# A nanobody against a Gilliamella DUF2528 family protein

The site on this target, a DUF2528 family protein from Gilliamella, posed a mixed chemical problem. A nanobody had to meet a strand and a neighboring helix where aromatic rings lay among asparagines and charged groups, covering greasy surface while leaving the polar atoms with partners.

Target sequence, possibly one domain of the protein: MSKKTYELNWYGSFFITIQLDHEKDIEQIFKEMNEYWGGCEDRLRKYNDNITYVGLKLIAERAFYLIVQDLTSVEELRSKIKDEEGFWDIDEKQGIKIIDYYWSGLDDFGITITEVGND

Starting nanobody: QVQLQESGGGLVQAGGSLRLSCTASGRTLIISAIGWFRQAPGKEREFVATVGWRRDYTDYADSVKGRFTISRDNAKNTVYLQMNSLKPEDTAVYYCAASEIGGVTEESYYLYWGQGTQVTVSS

The two are predicted to dock like this:
């Protein structure tokens, strides 16, 4: 199949599923996205020079950032991510589709308050 | 950092069975998948099987489908590869590897690797 689905996981609490259509020029899109942000060579080296791996990680990180800021449906997330700098081509028509995500949310039972820094 | 340790390799006659184990330690929360790869002498390392670390995804190389089964024991942070109906061409060093991305079968997605365990299948 030309379409393959990938799951990304953030510490067991956030999961995102992304579908890539490998008949499209996905790698060029990911190359351009990676180059928009500083540190592009270091990211490639960190991920075995695998540009698809880099692209998936960048999408997942940006998606989580957007979700944490606001209550977002998957449909809203697909729209919002295209407005983000460097993520303009993250679009189903280009072969890159966010399928779904799950986020358990924050559990504040473990949140503690510590006073720091008085003059 | 993730550490992986294989065990269970050995010598077995054709038609026999072995079970390999891969135990993960360290920062295991970042793992999304564990895979098995193998490398026969003089050949490139090839994908064998993968399983989701927290989700029930599995995939197998065509050469092992129906003979090998990958499974997971979450309580022990361990993944198993049950190898049945073994053939001489299954002789290789078997490596377990971990990926932060699930659903992947290509070696370049796996960043963390065990040291390997030898499996030898005699005719």
């Amino acid at each position: 199949m030309s379409k393959k689905t990938y799951e990304l996981n953030w510490y067991g609490s956030f999961f995102i599923t992304i579908q890539l259509d490998h008949e499209k020029d996905i790698e060029q899109i990911f190359k351009e996205m990676n180059e928009y942000w500083g540190g592009c060579e270091d990211r490639l080296r960190k991920y075995n020079d695998n540009i698809t791996y880099v692209g998936l990680k960048l999408i997942a990180e940006r998606a989580f950032y957007l979700i944490v800021q606001d209550l977002t449906s998957v449909e809203e997330l697909r729209s919002k991510i295209k407005d983000e700098e460097g993520f303009w081509d993250i679009d189903e028509k280009q072969g890159i589709k966010i399928i779904d995500y799950y986020w358990s949310g924050l559990d504040d039972f473990g949140i503690t308050i510590t006073e720091v820094g008085n003059d | 950092q993730v550490q992986l340790q294989e065990s269970g390799g050995g010598l077995v006659q054709a038609g026999g069975s072995l079970r390999l184990s891969c135990t993960a330690s360290g920062r295991t929360l970042i793992i999304s998948a564990i895979g098995w790869f193998r490398q026969a002498p003089g050949k490139e390392r090839e994908f064998v099987a993968t399983v989701g670390w927290r989700r029930d995804y599995t995939d197998y190389a065509d050469s092992v489908k129906g003979r090998f089964t990958i499974s997971r024991d979450n309580a022990k942070n361990t993944v198993y590869l049950q190898m049945n109906s073994l053939k001489p061409e299954d002789t290789a060093v078997y490596y377990c590897a971990a990926s932060e991305i699930g659903g992947v079968t290509e070696e370049s997605y796996y960043l963390y690797w065990g040291q390997g365990t030898q499996v030898t299948v005699s005719s």

Every complex described here was modeled, so each binding outcome is a prediction and not a measurement. Numbering runs sequentially along each chain, without an antibody scheme. Each step mutated the reference, the best design up to that point, and was compared with it.

## The strand and the helix face

Step 1, S32N in CDR1, ranked worse than the starting design. The serine had hydrogen-bonded to N9 on the target's strand, and the variant could not be placed reliably. Asparagine can also hydrogen-bond, so its extra length may have been the difficulty.

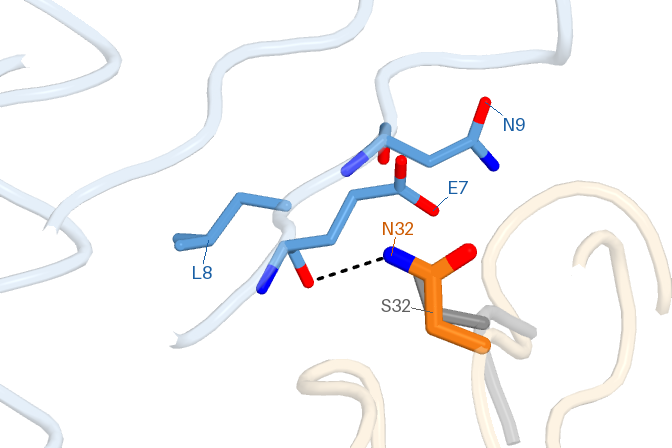
S32N beside target E7, L8 and N9, with the old side chain in gray, the new one in orange and target residues in blue. The close-ups each come from a single predicted structure, whose polar contacts are dashed; the description keeps to bonds found in a majority of the models.

Step 2, Y109D in CDR3, weakened predicted binding. The tyrosine had rested against target N50, T52 and Y53, at the start of a helix. A short carboxylate probably could not replace that broad ring, and the binding mode became uncertain.

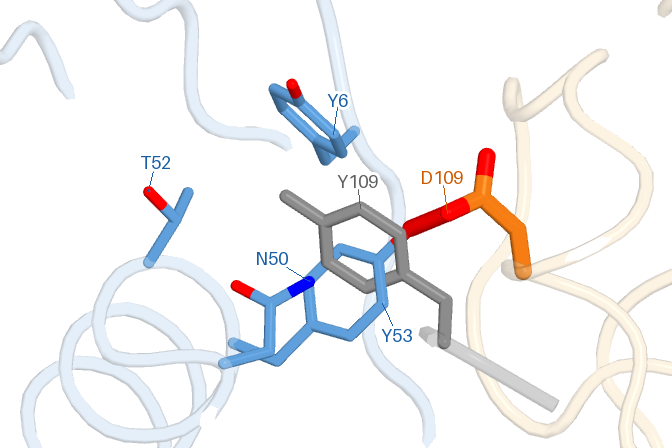
Y109D with target Y6, N50, T52 and Y53.

With L111R, step 3 ranked worse and yielded no dependable complex. This CDR3 leucine had lain against target Y47 and Y53, where a long, charged side chain may have fitted less well than a compact hydrocarbon.

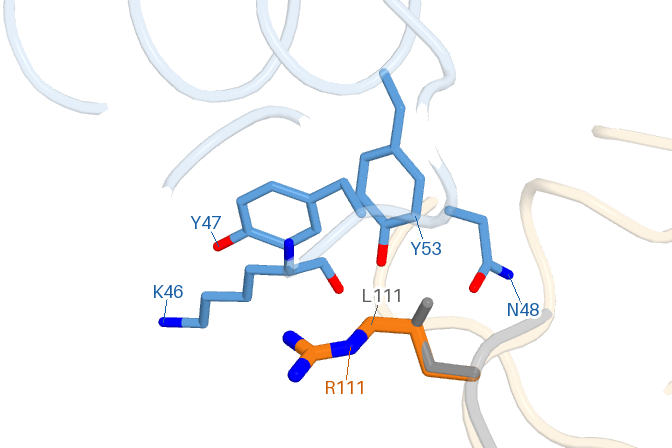
L111R laid onto the earlier design's pose, with target K46, Y47, N48 and Y53.

Step 4 combined Y109T and L111A, and predicted binding was weaker. Both mutations shrank side chains that had touched target Y53, plausibly removing too much contact surface. The pose was unresolved, and their separate effects were unknown.

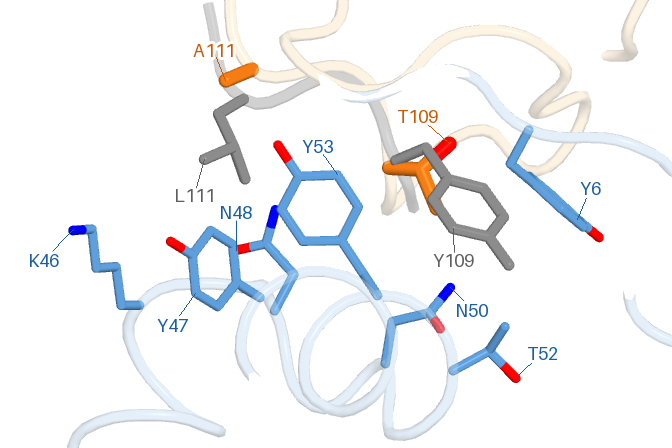
Y109T and L111A with target Y6, K46, Y47, N48, N50, T52 and Y53.

R55H in CDR2, step 5, ranked worse. The arginine had lain along target E7 and formed a salt bridge with it. Histidine is shorter and mostly neutral, which may have mattered in this background, but no trustworthy pose emerged to show it.

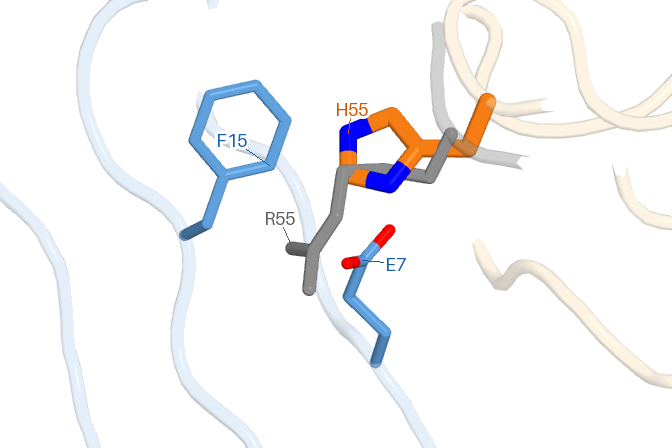
R55H with target E7 and F15.

Step 6 introduced Y109E and gave weaker predicted binding, again without a settled pose. Glutamate reaches further than aspartate but likewise offers a charge in place of the ring that had covered target N50, T52 and Y53.

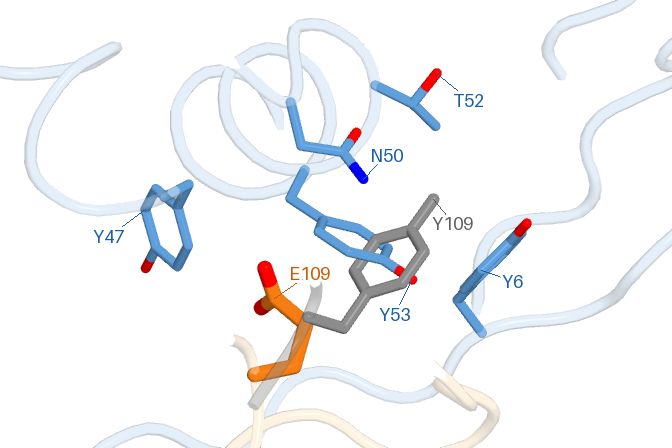
Y109E with target Y6, Y47, N50, T52 and Y53.

## The target's loops and the long CDR3

The pair Y57V and S108A, step 7, ranked worse and left the docking uncertain. Binder Y57 in CDR2 had only grazed target E7, whereas S108 in CDR3 had hydrogen-bonded to target N50 and, through backbone, to N48. Losing the serine hydroxyl was a plausible cause, though it was not tested alone.

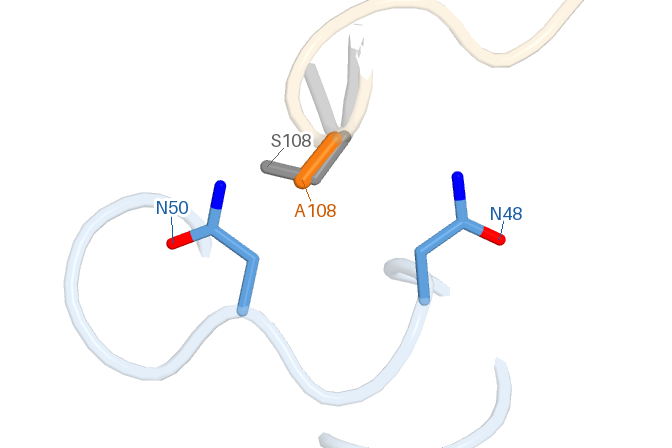
S108A with target N48 and N50.

Predicted binding was also weaker for L29F with Y109L in step 8. L29 in CDR1 had touched target Y11 and made a backbone hydrogen bond to N9. Leucine kept position 109 hydrophobic but gave up its flat ring. With no reliable pose, either mutation could have been responsible.

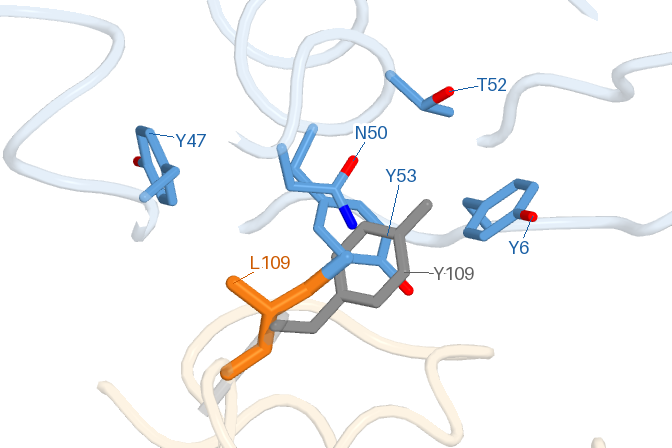
Y109L with target Y6, Y47, N50, T52 and Y53.

Step 9, I101Y, ranked worse. This CDR3 isoleucine had nestled between target Y6 and L8 on the strand and Y53 and L56 on the helix. Tyrosine was probably a poor shape for that hydrophobic recess, and the variant found no convincing placement.

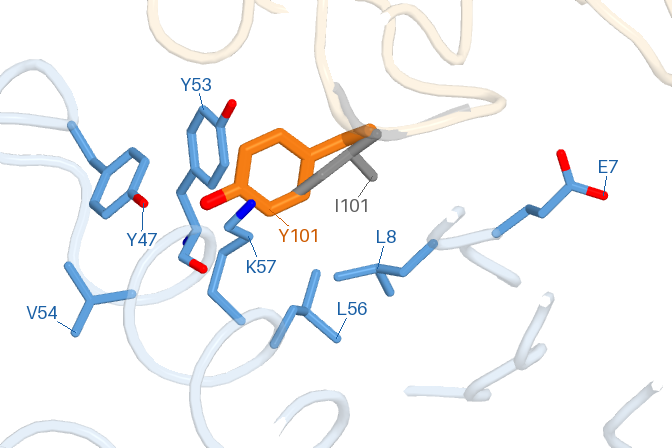
I101Y laid onto the earlier design's pose, with target E7, L8, Y47, Y53, V54, L56 and K57.

T105N and Y110V together weakened predicted binding in step 10, and the complex was poorly defined. The original CDR3 residues had merely brushed target K4 and N48, respectively, so the contacts did not explain the result.

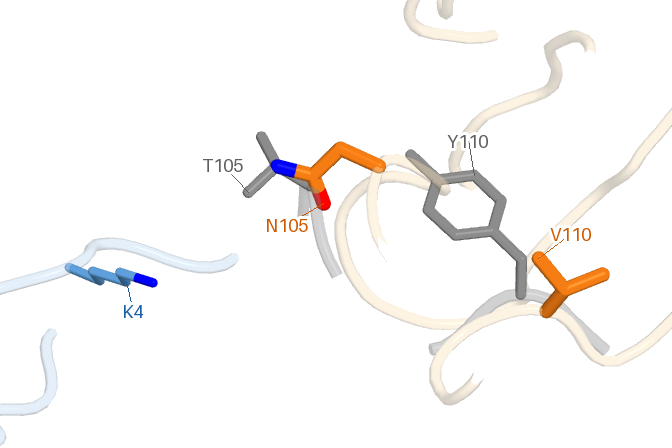
T105N and Y110V, with target K4.

Step 11, E100F with I101P, ranked worse and produced no credible pose. The mutations removed the glutamate that had formed a salt bridge with target K57 and the isoleucine from the recess. Proline may also have distorted the CDR3 backbone, but these effects could not be separated.

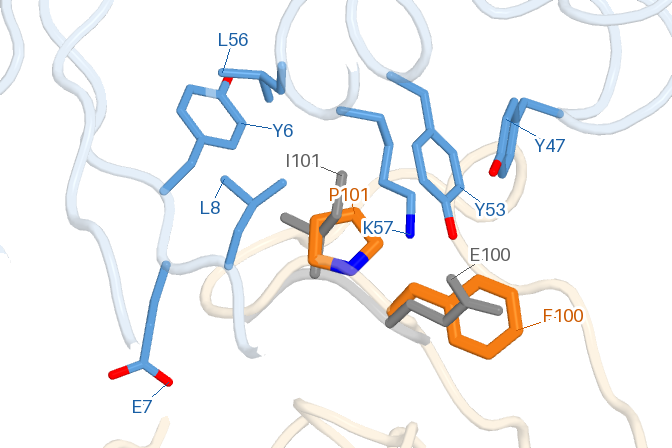
E100F and I101P laid onto the earlier design's pose, with target Y6, E7, L8, Y47, Y53, L56 and K57.

For T105S with Y109E, step 12, predicted binding was weaker and the pose doubtful. T105 had hardly reached target K4. Y109E had already ranked worse alone, so losing the ring beside the target's helix was the likelier cause.

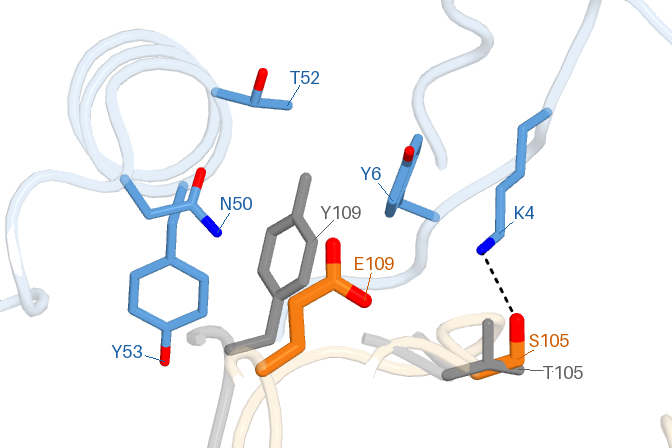
T105S and Y109E with target K4, Y6, N50, T52 and Y53.

## Around the target's E7, N9 and F15

Step 13, S32D, ranked worse, with no secure placement. It replaced the hydroxyl that had bonded to target N9 with a larger, charged group, which may have fitted poorly so near the strand and its acidic E7.

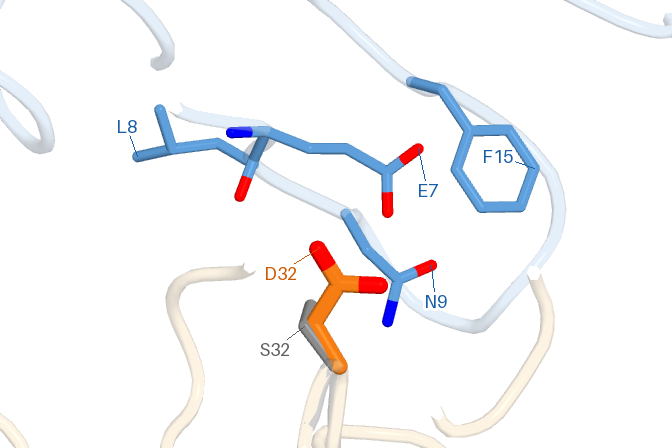
S32D laid onto the earlier design's pose, with target E7, L8, N9 and F15.

Step 14, R54F in CDR2, ranked better. The arginine had touched only target F15, while the phenylalanine lay across N9, G12 and F15. A flat, uncharged ring probably covered this patch more fully, since glycine leaves the backbone accessible. Neighboring binder R55 also gained contact with target F15 and Y102, including a hydrogen bond to the latter. This variant replaced the starting design as the reference.

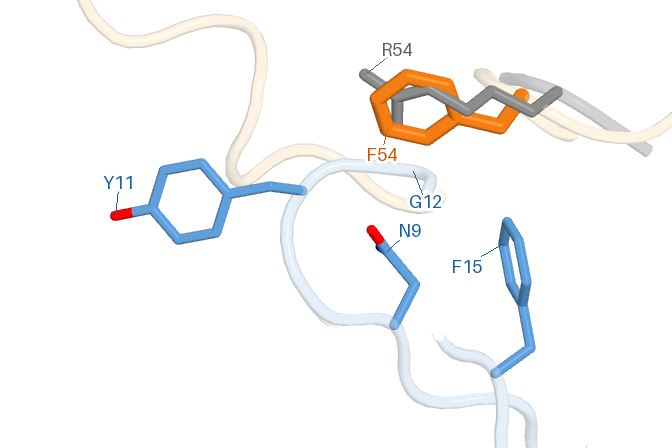
R54F with target N9, Y11, G12 and F15.

Adding R55H and Y109F in step 15 strengthened predicted binding, and both were carried forward with F54. H55 hydrogen-bonded to target E7 in place of the salt bridge and stayed against F15, but lost target Y102. F109 kept the contacts with target N50, T52 and Y53 and gave up one that the tyrosine had made with Y6 in the reference.

The contacts did not account for the gain, and neither mutation could be credited alone. R55H had ranked worse in step 5, so its effect may have depended on F54 or F109.

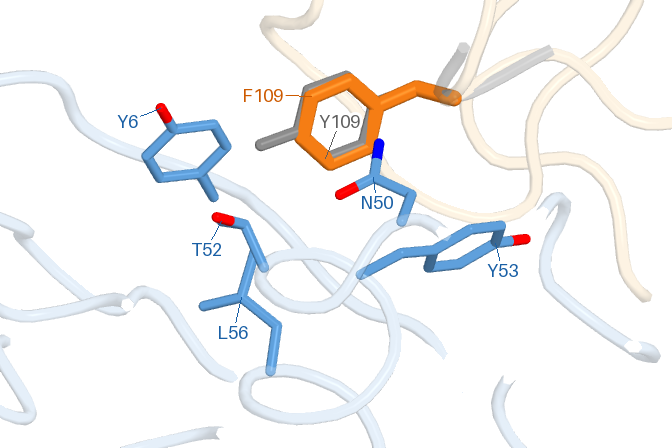
Y109F with target Y6, N50, T52, Y53 and L56.

Step 16, G102E with E106Y in CDR3, ranked far worse. E102 kept the glycine's backbone-to-backbone hydrogen bond with target E7 but brought a negative charge close to that glutamate. Y106 lost the salt bridge that E106 had made with target K4 and found no lasting contact. Both the repulsion and the lost attraction probably contributed.

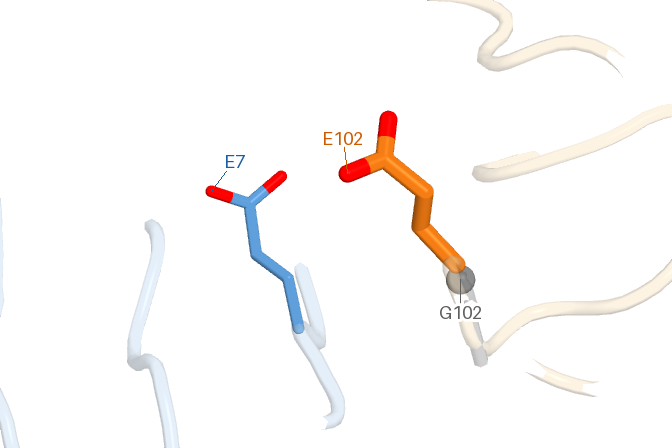
G102E with target E7.

S32F, step 17, gave weaker predicted binding. The hydrogen bond to target N9 disappeared, and the ring made no steady contact. Binder I30 gained a backbone hydrogen bond to N9, and binder W53 lay against target E7 and made a backbone hydrogen bond to it, but R27, L29 and I30 all lost target Y11. The bulky ring appeared to have displaced CDR1.

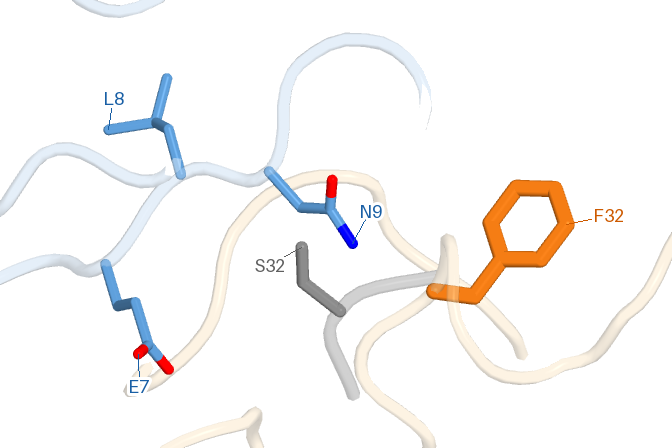
S32F with target E7, L8 and N9.

With S32M and G102Y, step 18 ranked far worse and gave no reliable pose. Small residues that had hydrogen-bonded to target N9 and E7, respectively, both became large. Crowding along the strand was a reasonable inference, though neither mutation was isolated.

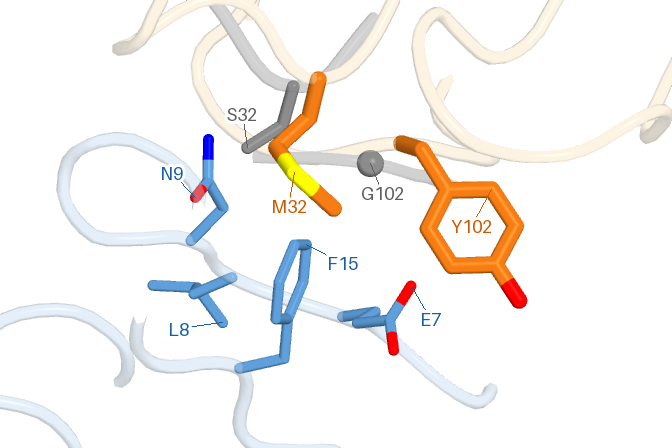
S32M and G102Y with target E7, L8, N9 and F15.

## What this target wants from a binder

The best design was the reference from step 15, carrying R54F, R55H and Y109F. It ranked far better than the start, and its predicted interface was moderately confident.

Final nanobody: QVQLQESGGGLVQAGGSLRLSCTASGRTLIISAIGWFRQAPGKEREFVATVGWFHDYTDYADSVKGRFTISRDNAKNTVYLQMNSLKPEDTAVYYCAASEIGGVTEESFYLYWGQGTQVTVSS

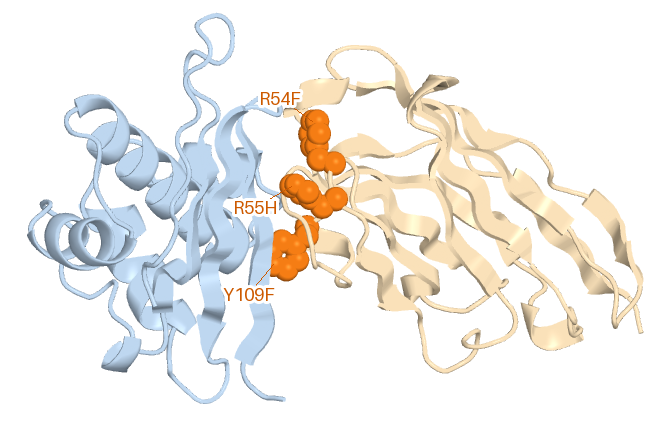
The final complex, with the target in pale blue, the binder in pale orange and side chains that differ from the start as orange spheres.

The predictions favored a hydrophobic CDR3 surface around target Y53, with binder I101 in the recess between strand and helix, L111 against target Y47, and an aromatic ring at 109. In CDR2 they favored phenylalanine at 54 over target N9, G12 and F15, the only mutation that improved the ranking alone. Histidine at 55, bonded to target E7, was favored only in the company of F54 and F109.

Along the strand, the models preferred small residues: serine at binder 32 for target N9, and glycine at 102 beside target E7, although 102 was only changed in pairs. The best design also kept CDR1 against target Y11, S108 bonded to target N48 and N50, and binder E100 and E106 paired with target K57 and K4. None of these was probed by a lone mutation at the residues involved.

The predictions argued against larger side chains at 32 and 102, added negative charge near target E7, tyrosine at 101, arginine at 111, and acidic or other nonaromatic residues at 109.